A phenylalanine on a helix, with a stretch of β-sheet and a basic loop nearby, was the landmark of this site on the protein component of ribonuclease P from Gammaproteobacteria. The binder was a nanobody. All structures and effects described here came from a structure prediction model, and real binding may differ.

Target sequence: MTASNPSQALLRRTAGFPRLKRLTKAKDFGRVFANPTRSSDRYFTALSHPNTGNTARLGLTVSRRIARNAVDRNRLKRLVREVFRCQQDLPLLDFVVLANKAAPAAENRVLRDSLQRHFDILVARMD

Starting nanobody sequence: EVQLVESGGGLVQAGGSLRLSCVASGITDKDDIMAWYRQPPGNERDWVATIYLDITFYADSVKGRFTVSRDNAKNTLYLQMNSLEPEDTATYYCWDLNEQIWGQGTLVTVSS

Computed backbone of the complex, before any changes:
Amino acid sequence: MTASNPSQALLRRTAGFPRLKRLTKAKDFGRVFANPTRSSDRYFTALSHPNTGNTARLGLTVSRRIARNAVDRNRLKRLVREVFRCQQDLPLLDFVVLANKAAPAAENRVLRDSLQRHFDILVARMD
Amino acid sequence: EVQLVESGGGLVQAGGSLRLSCVASGITDKDDIMAWYRQPPGNERDWVATIYLDITFYADSVKGRFTVSRDNAKNTLYLQMNSLEPEDTATYYCWDLNEQIWGQGTLVTVSS
């Protein structure tokens, strides 16, 4: 069988964590906010901006005001990272995802659907 | 039906200071995110600063001179502008990310 079998594809997906780039610099956040492409619902506000690097990047923030317990914040962060990691062929965009008030109480399926919709919209609007 | 009203704009000499306010009304939840943008005459709107709950972001051109802050109890966003330069001349707008609405703007003119 060929080298492009499902096992190799799965390994690339599960190893996608090392390819996940996080936005950590105030300057990079500022570039996303300067002229954002945006998609928002009651669960998340997602922003994007083209970057000059070699990969899509993700910045995310979950305020203590909306999720006081670390477990709840980590759940939301994990869901955002999971959906981001599973996107295929992302353009060279920096994304910022801000959790909104309704997110902590919502079920994971609802949150994943919301995030998927936001990523789809942001990719479609990159022009 | 959220409405944003900016105030505090005016004429100021280079090196001076102004404080802008943006009052949000019609919001029942007080955790909205607010950003400042500015539109120089004949140009596009540029991002200036964002505050998300208690995190702030600034455009490079204003960092160190402008400070964004928020009073959640009053639904008011502030922009303290220090060391103003003629290049800061613009109409300043506040923006609610969740409702995707703009205020009507307040004009800041910085003379040399």
């Amino acid at each position: 069988m060929t080298a492009s079998n499902p096992s190799q594809a799965l390994l690339r997906r599960t190893a996608g964590f090392p390819r996940l780039k996080r936005l950590t610099k105030a300057k990079d956040f500022g570039r996303v906010f300067a002229n954002p492409t945006r998609s928002s619902d009651r669960y998340f506000t997602a922003l994007s901006h083209p970057n000059t690097g070699n990969t899509a990047r993700l910045g995310l923030t979950v305020s203590r005001r909306i999720a006081r317990n670390a477990v709840d914040r980590n759940r939301l962060k994990r869901l955002v990272r999971e959906v981001f990691r599973c996107q295929q062929d992302l353009p060279l965009l920096d994304f910022v995802v801000l959790a909104n008030k309704a997110a902590p109480a919502a079920e994971n399926r609802v949150l994943r659907d919301s995030l998927q919709r936001h990523f789809d919209i942001l990719v479609a609007r990159m022009d | 039906e959220v409405q944003l009203v900016e105030s505090g704009g005016g004429l100021v000499q280079a090196g001076g200071s102004l404080r802008l306010s943006c009052v949000a009304s019609g919001i029942t939840d007080k955790d909205d995110i607010m950003a400042w943008y500015r539109q120089p005459p004949g140009n596009e709107r540029d991002w200036v600063a964002t505050i998300y709950l208690d995190i702030t972001f600034y455009a490079d051109s204003v960092k160190g001179r402008f400070t964004v802050s928020r009073d959640n109890a009053k639904n008011t966003l502030y922009l303290q502008m220090n060391s103003l330069e003629p290049e800061d001349t613009a109409t300043y707008y506040c923006w609610d990310l969740n409702e995707q609405i703009w205020g009507q703007g307040t004009l800041v003119t910085v003379s040399s």

Residues were numbered sequentially along each chain, without an antibody numbering scheme. Each variant was made from the parent, meaning the best design up to that point, and compared with it. The first parent was the starting nanobody, which the model could not place reliably on the target.

The binder was altered by p.Phe57Trp in CDR2 and p.Gln100Asn in CDR3, and its predicted grip stayed about as it was. With or without the larger ring and shorter amide, it found no dependable position, so there were no contacts to compare. Neither edit was kept.

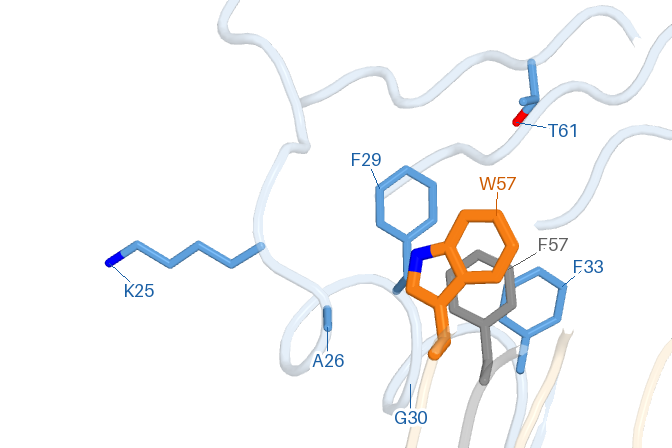
The p.Phe57Trp edit near target Ala26, Phe29 and Phe33, with the old side chain gray, the new one orange and target residues blue. Each close-up shows one of several predicted models, with close polar atoms joined by dashes; the discussion ignores those that don't recur across predictions.

With p.Ile55Leu installed in CDR2, the nanobody was predicted to be a roughly equivalent binder. The leucine lay against target Thr61, where the parent had offered no reliable placement. Rearranging this aliphatic side chain brought no clear advantage, and Ile55 stayed.

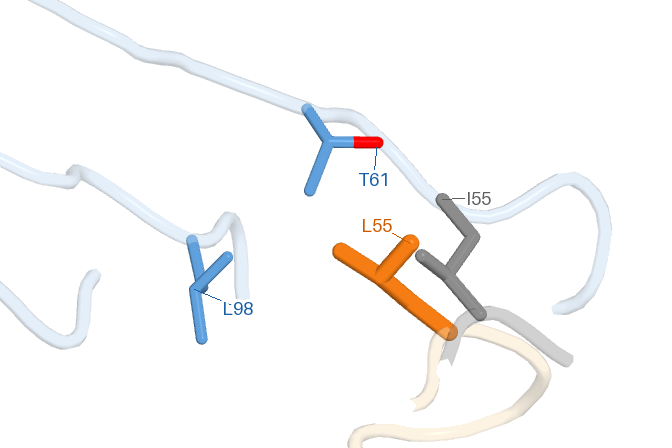
The p.Ile55Leu edit beside target Thr61 and Leu98.

Predicted binding with p.Asp29Ile in CDR1 improved greatly. The binder now had a defined pose, yet Ile29 itself made no consistent contact with the target, so direct contacts did not explain the gain. Replacing a charge with a branched hydrophobic group may have favored a useful shape of this aspartate-rich loop. The variant became the parent.

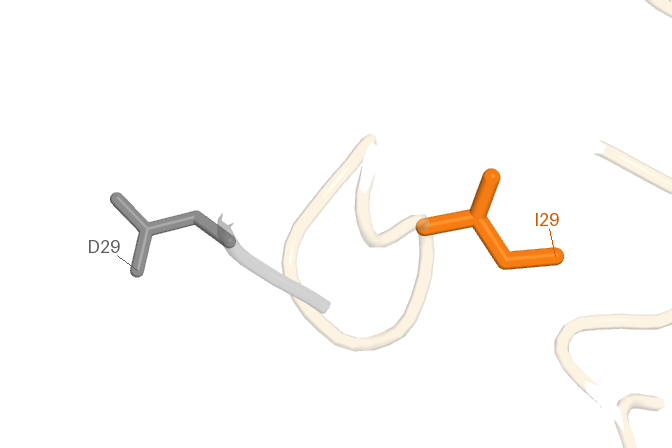
The p.Asp29Ile edit, with the old binder laid onto the new pose and no target residue close enough to be drawn.

The p.Asp31Ile variant showed far poorer predicted binding. Asp31, also in CDR1, had rested against target Lys101 and formed a salt bridge with it. Isoleucine could not pair with that charge, and the model lost confidence in the placement. The substitution that had helped two positions earlier probably failed here because this aspartate had a partner, and Asp31 was retained.

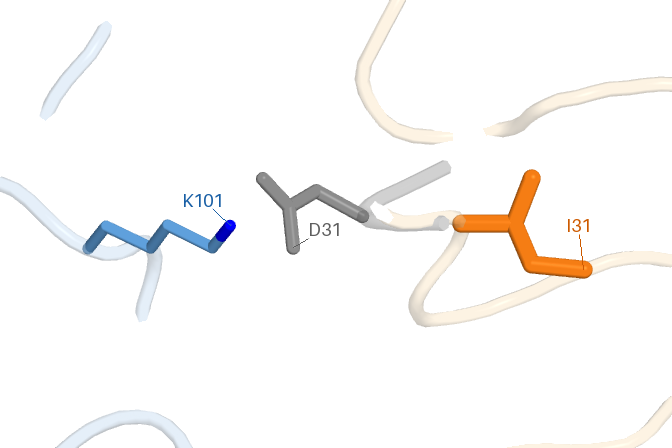
The p.Asp31Ile edit beside target Lys101.

For p.Phe57Pro, the prediction was a setback. The binder's Phe57 had leaned on the target's helical Phe29 and Phe33, whereas proline only grazed Phe33. Binder Trp95 picked up contacts with target Phe33 and Ala34, but binder Tyr52 lost its hydrogen bond to the backbone of target Ala99. Proline probably covered too little of the aromatic patch, and it was not adopted.

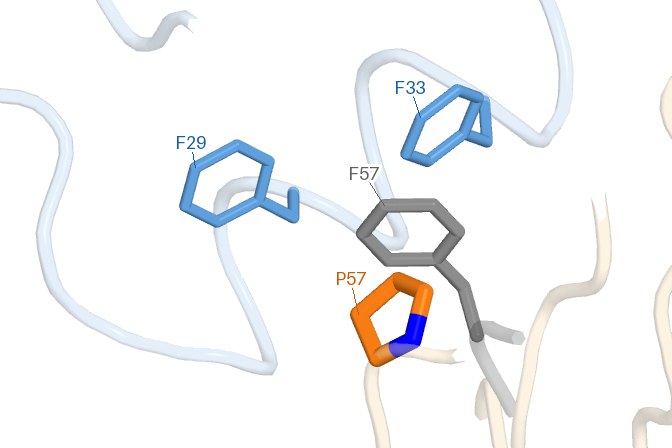
The p.Phe57Pro edit facing target Phe29 and Phe33.

Altering CDR2 by p.Asp54Glu left the modelled grip essentially unchanged. Aspartate had hydrogen-bonded to target Ser63 and lain against Arg65. Glutamate did both and also reached the backbone of target Arg64. This loop seemed to accept either length of acid, and the parent kept Asp54.

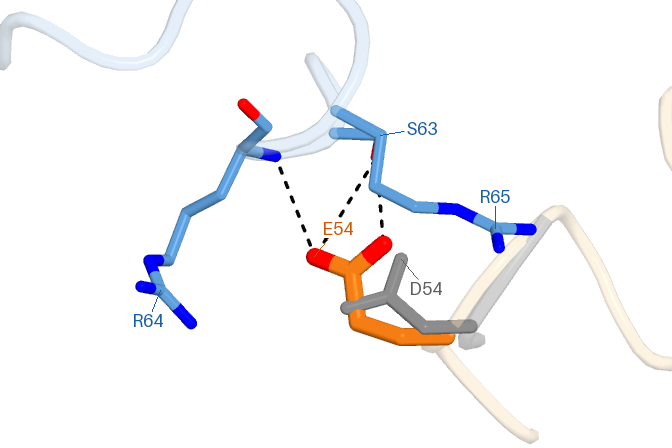
The p.Asp54Glu edit near target Ser63, Arg64 and Arg65.

With p.Thr50Met installed, the nanobody was expected to be a far inferior binder. Thr50 in CDR2 had sat directly against target Phe33, and with methionine no reliable pose remained. The longer side chain probably lacked room against that ring, so threonine stayed.

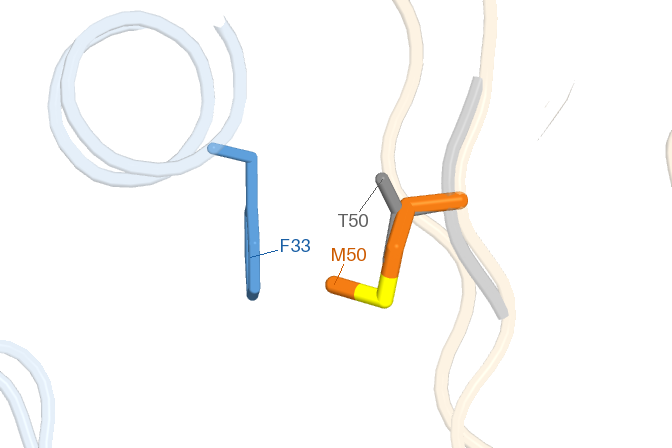
The p.Thr50Met edit near target Phe33, with the variant laid onto the parent's pose.

Computed binding with p.Phe57Tyr worsened. Tyrosine preserved the contacts with target Phe29 and Phe33 and added a hydrogen bond to Thr61, while the binder's Ile33 gained contact with target Phe33. These additions did not account for the decline. One possibility was that partly burying a hydroxyl cost more than its hydrogen bond returned. The edit was dropped.

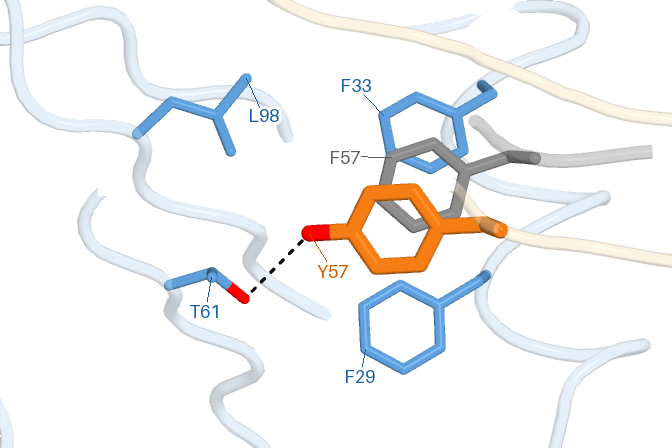
The p.Phe57Tyr edit among target Phe29, Phe33, Thr61 and Leu98.

The variant combining p.Tyr52Thr and p.Leu53Asp in CDR2 showed much poorer modelled binding. Tyr52 had nestled against target Thr61, Ser63 and Leu98 and hydrogen-bonded to the Ala99 backbone, while Leu53 had covered Ser63, Arg65 and Ile66. With a small polar residue and an acid in their places, the binder could no longer be positioned reliably. Lost nonpolar surface was a likely cause, though neither edit could be blamed individually. Both were discarded.

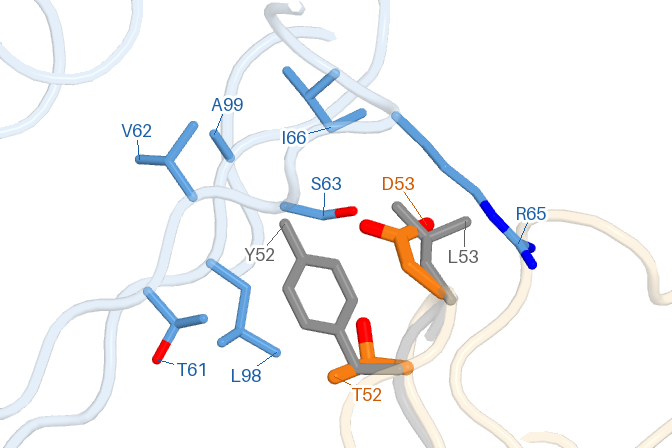
The p.Tyr52Thr and p.Leu53Asp edits near target Thr61, Ser63, Arg65, Ile66 and Leu98, with the variant laid onto the parent's pose.

For p.Leu53Tyr, the computed result was a large improvement. Tyrosine met the same target residues as leucine, Ser63, Arg65 and Ile66, and the neighboring binder Tyr52 gained a hydrogen bond to the Ser63 backbone. A broad, flat ring can lie along an arginine while also covering an isoleucine, which may have seated CDR2 more snugly. This variant became the parent, carrying Ile29 and Tyr53.

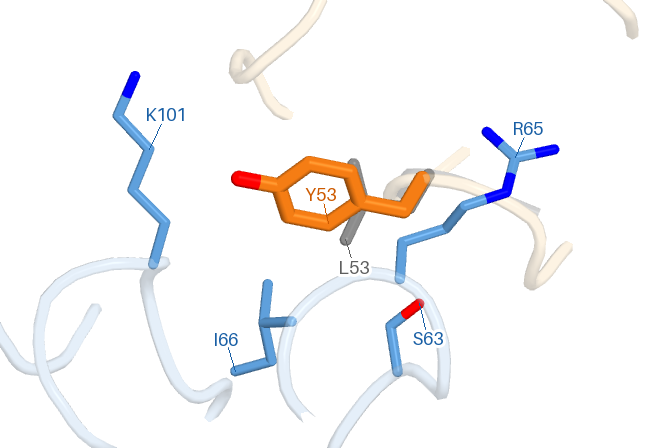
The p.Leu53Tyr edit beside target Ser63, Arg65 and Ile66.

The binder was altered by p.Ile33Phe in CDR1, and its predicted grip loosened sharply. Isoleucine had fitted against Thr45 and Leu98 on the target's sheet. The ring kept Leu98 but left Thr45 for target Phe33 and Leu47. Binder Asp31 also traded its salt bridge with target Lys101 for one with Arg65, and binder Lys30 moved away from the like charge of Lys101. The extra bulk appeared to have displaced CDR1, and Ile33 stayed.

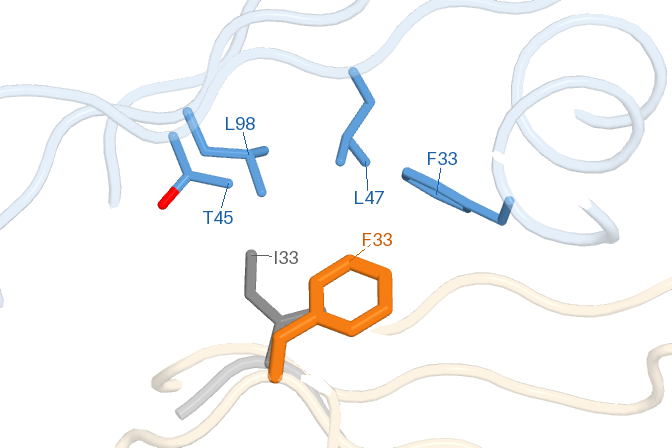
The p.Ile33Phe edit among target Phe33, Thr45, Leu47 and Leu98.

With p.Tyr53Ile installed, the nanobody was predicted to be a much weaker binder. Isoleucine still touched target Ser63, Arg65 and Ile66, so the identity of the partners did not explain the loss. Like the earlier leucine, it probably covered them less well than a ring did. Tyr53 was retained.

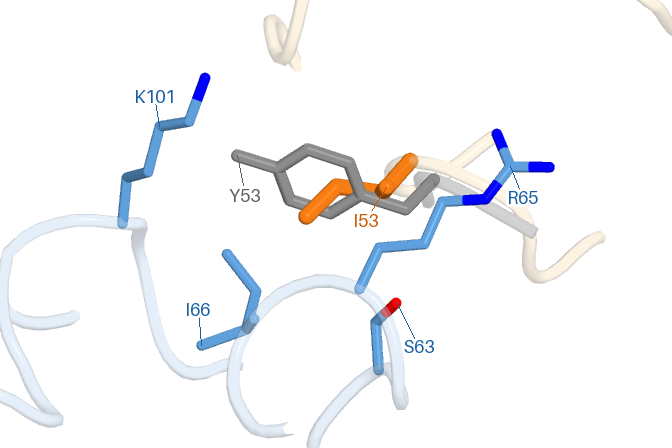
The p.Tyr53Ile edit beside target Ser63, Arg65 and Ile66.

Expected binding with p.Tyr53Arg worsened severely. The tyrosine's contacts with target Ser63, Arg65 and Ile66 gave way to an uncertain placement of the whole binder. Arginine brought a positive charge toward a region already bearing target Arg65 and Lys101, so repulsion may have compounded the loss of the ring. The parent stood.

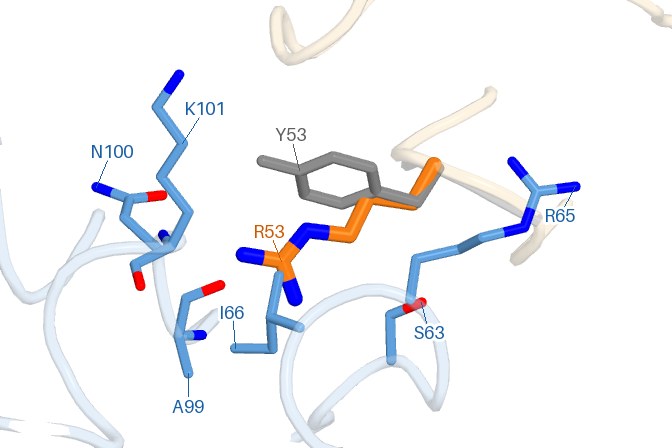
The p.Tyr53Arg edit near target Ser63, Arg65, Ile66 and Lys101, with the variant laid onto the parent's pose.

The p.Leu97Gly variant showed far poorer computed binding. Leu97 in CDR3 had pressed against Arg38 and Leu47 on the target's sheet, while glycine only brushed Arg38. Framework Tyr37 of the binder also lost its contact and backbone hydrogen bond with target Ala34. Removing the side chain probably left a gap and made CDR3 more flexible, and leucine was kept.

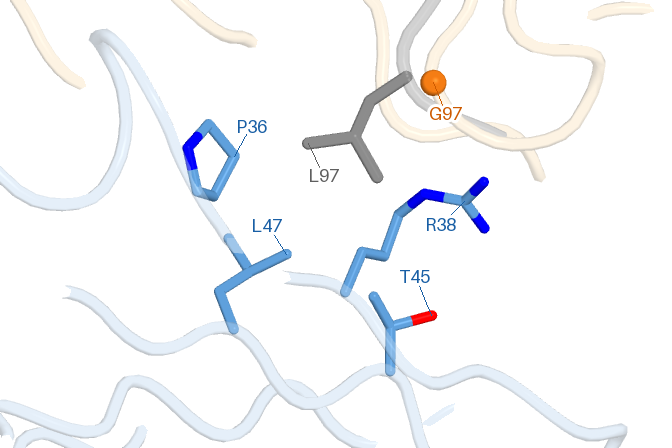
The p.Leu97Gly edit near target Pro36, Arg38 and Leu47.

For p.Ile33Trp, the prediction was a major setback. Like phenylalanine, tryptophan kept target Leu98 and reached target Phe33 but gave up Thr45. Binder Tyr52 also lost its contacts with target Thr61 and Leu98 and its hydrogen bond to the Ser63 backbone. Both rings had now disturbed neighboring contacts, suggesting a space better sized for isoleucine, which remained.

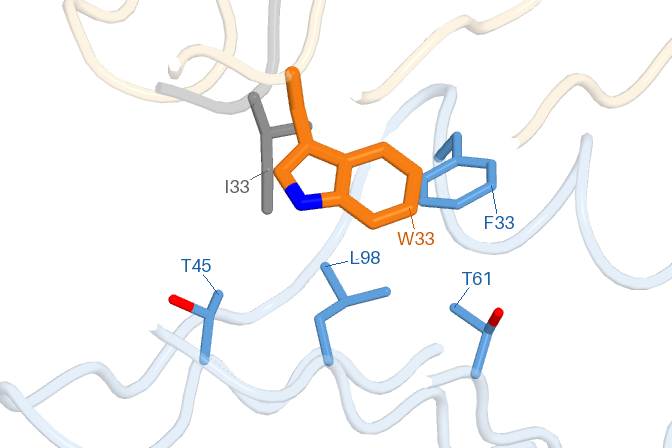
The p.Ile33Trp edit among target Phe33, Thr45, Thr61 and Leu98.

The binder was again altered by p.Phe57Trp and p.Gln100Asn, now alongside Ile29 and Tyr53, and its predicted grip tightened. Trp57 kept target Phe29 and Phe33 and extended along the helix to Ala26. Binder Asn100 lay against target Arg38, as glutamine had. Elsewhere in CDR3, Trp95 gained contact with Arg38, and Asn98 formed a backbone hydrogen bond to Arg38 and a hydrogen bond to the target's Asn100. In exchange, binder Tyr37 let go of target Ala34, and binder Asp54 lost its hydrogen bond to Ser63.

Wider coverage of the helix and a better seated CDR3 were both plausible causes, and the two edits could not be separated. The pair had made no difference in the starting design, perhaps because there had been no settled interface to refine. Both were carried into the new parent.

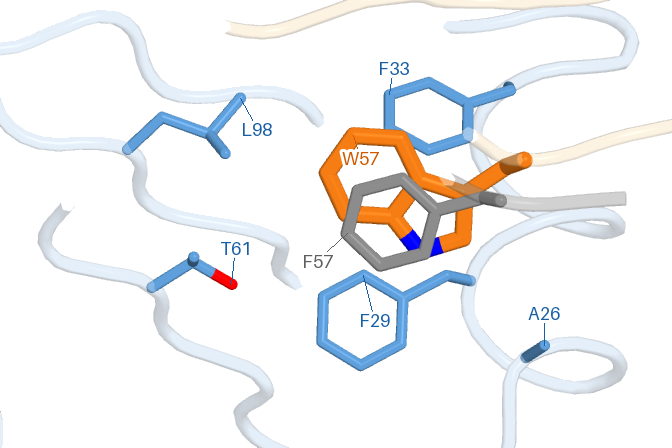
The p.Phe57Trp edit facing target Ala26, Phe29 and Phe33.

With p.Tyr53Lys installed, the nanobody was expected to be a markedly inferior binder. Lysine held none of the tyrosine's contacts with target Ser63, Arg65 and Ile66 steadily, and the pose shifted. Binder Ile33 came away from target Thr45, framework Trp47 from target Phe33, and binder Tyr52 from target Thr61. As with arginine, a flexible cation seemed ill suited to this basic loop, and the edit was rejected.

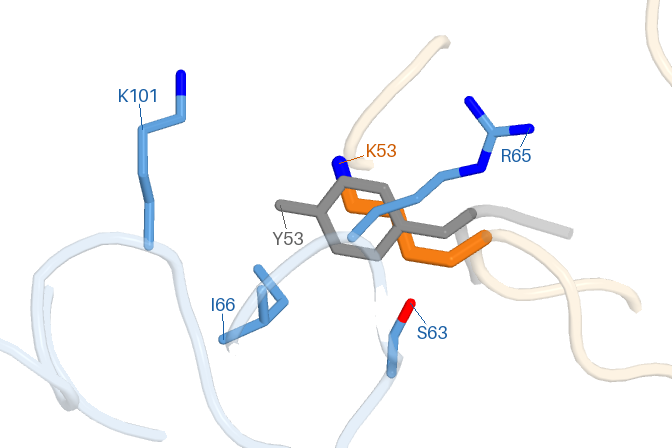
The p.Tyr53Lys edit near target Ser63, Arg65, Ile66 and Lys101.

Predicted binding with p.Asn100Asp in CDR3 held about level. Aspartate preserved the asparagine's contact with target Arg38 and added a salt bridge to it. Competition from water may have offset the benefit of that charge pair. The parent was unchanged.

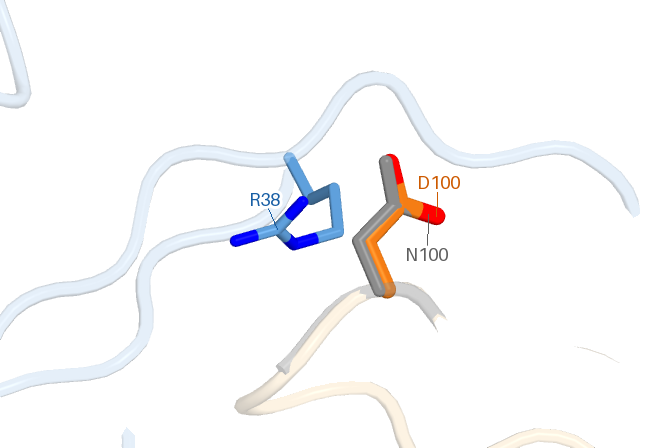
The p.Asn100Asp edit beside target Arg38.

The best design therefore carried p.Asp29Ile, p.Leu53Tyr, p.Phe57Trp and p.Gln100Asn. It had a confidently modelled interface and was predicted to bind far better than the starting nanobody.

Final nanobody sequence: EVQLVESGGGLVQAGGSLRLSCVASGITIKDDIMAWYRQPPGNERDWVATIYYDITWYADSVKGRFTVSRDNAKNTLYLQMNSLEPEDTATYYCWDLNENIWGQGTLVTVSS

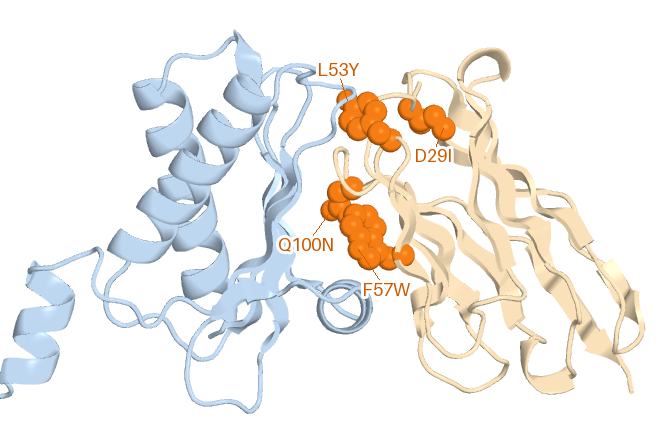
The whole final complex, with the target pale blue, the binder pale orange and the side chains that differ from the start as orange spheres.

The predictions favored a binder that surrounded target Phe33 with framework Trp47, a small Thr50 and a large, hydroxyl-free aromatic at position 57, best seen as tryptophan together with binder Asn100. On the target's sheet, they favored aliphatic side chains, with binder Ile33 against Thr45 and Leu98, and binder Leu97 against Leu47. Toward the target's loops, they favored Tyr52 bonding to the Ser63 and Ala99 backbones, Tyr53 covering Arg65 and Ile66, and Asp31 pairing with Lys101. Away from direct contact, isoleucine did much better than aspartate at binder position 29. Either acid served at binder position 54, and either asparagine or aspartate at 100.

The predictions argued against rings at binder position 33, methionine at 50, cations or aliphatic replacements at 53, proline or tyrosine at 57, and removal of the acid at 31 or the side chain at 97. An added hydrogen bond or salt bridge was not in itself enough to improve modelled binding, and fitting the size and shape of each patch appeared to matter more.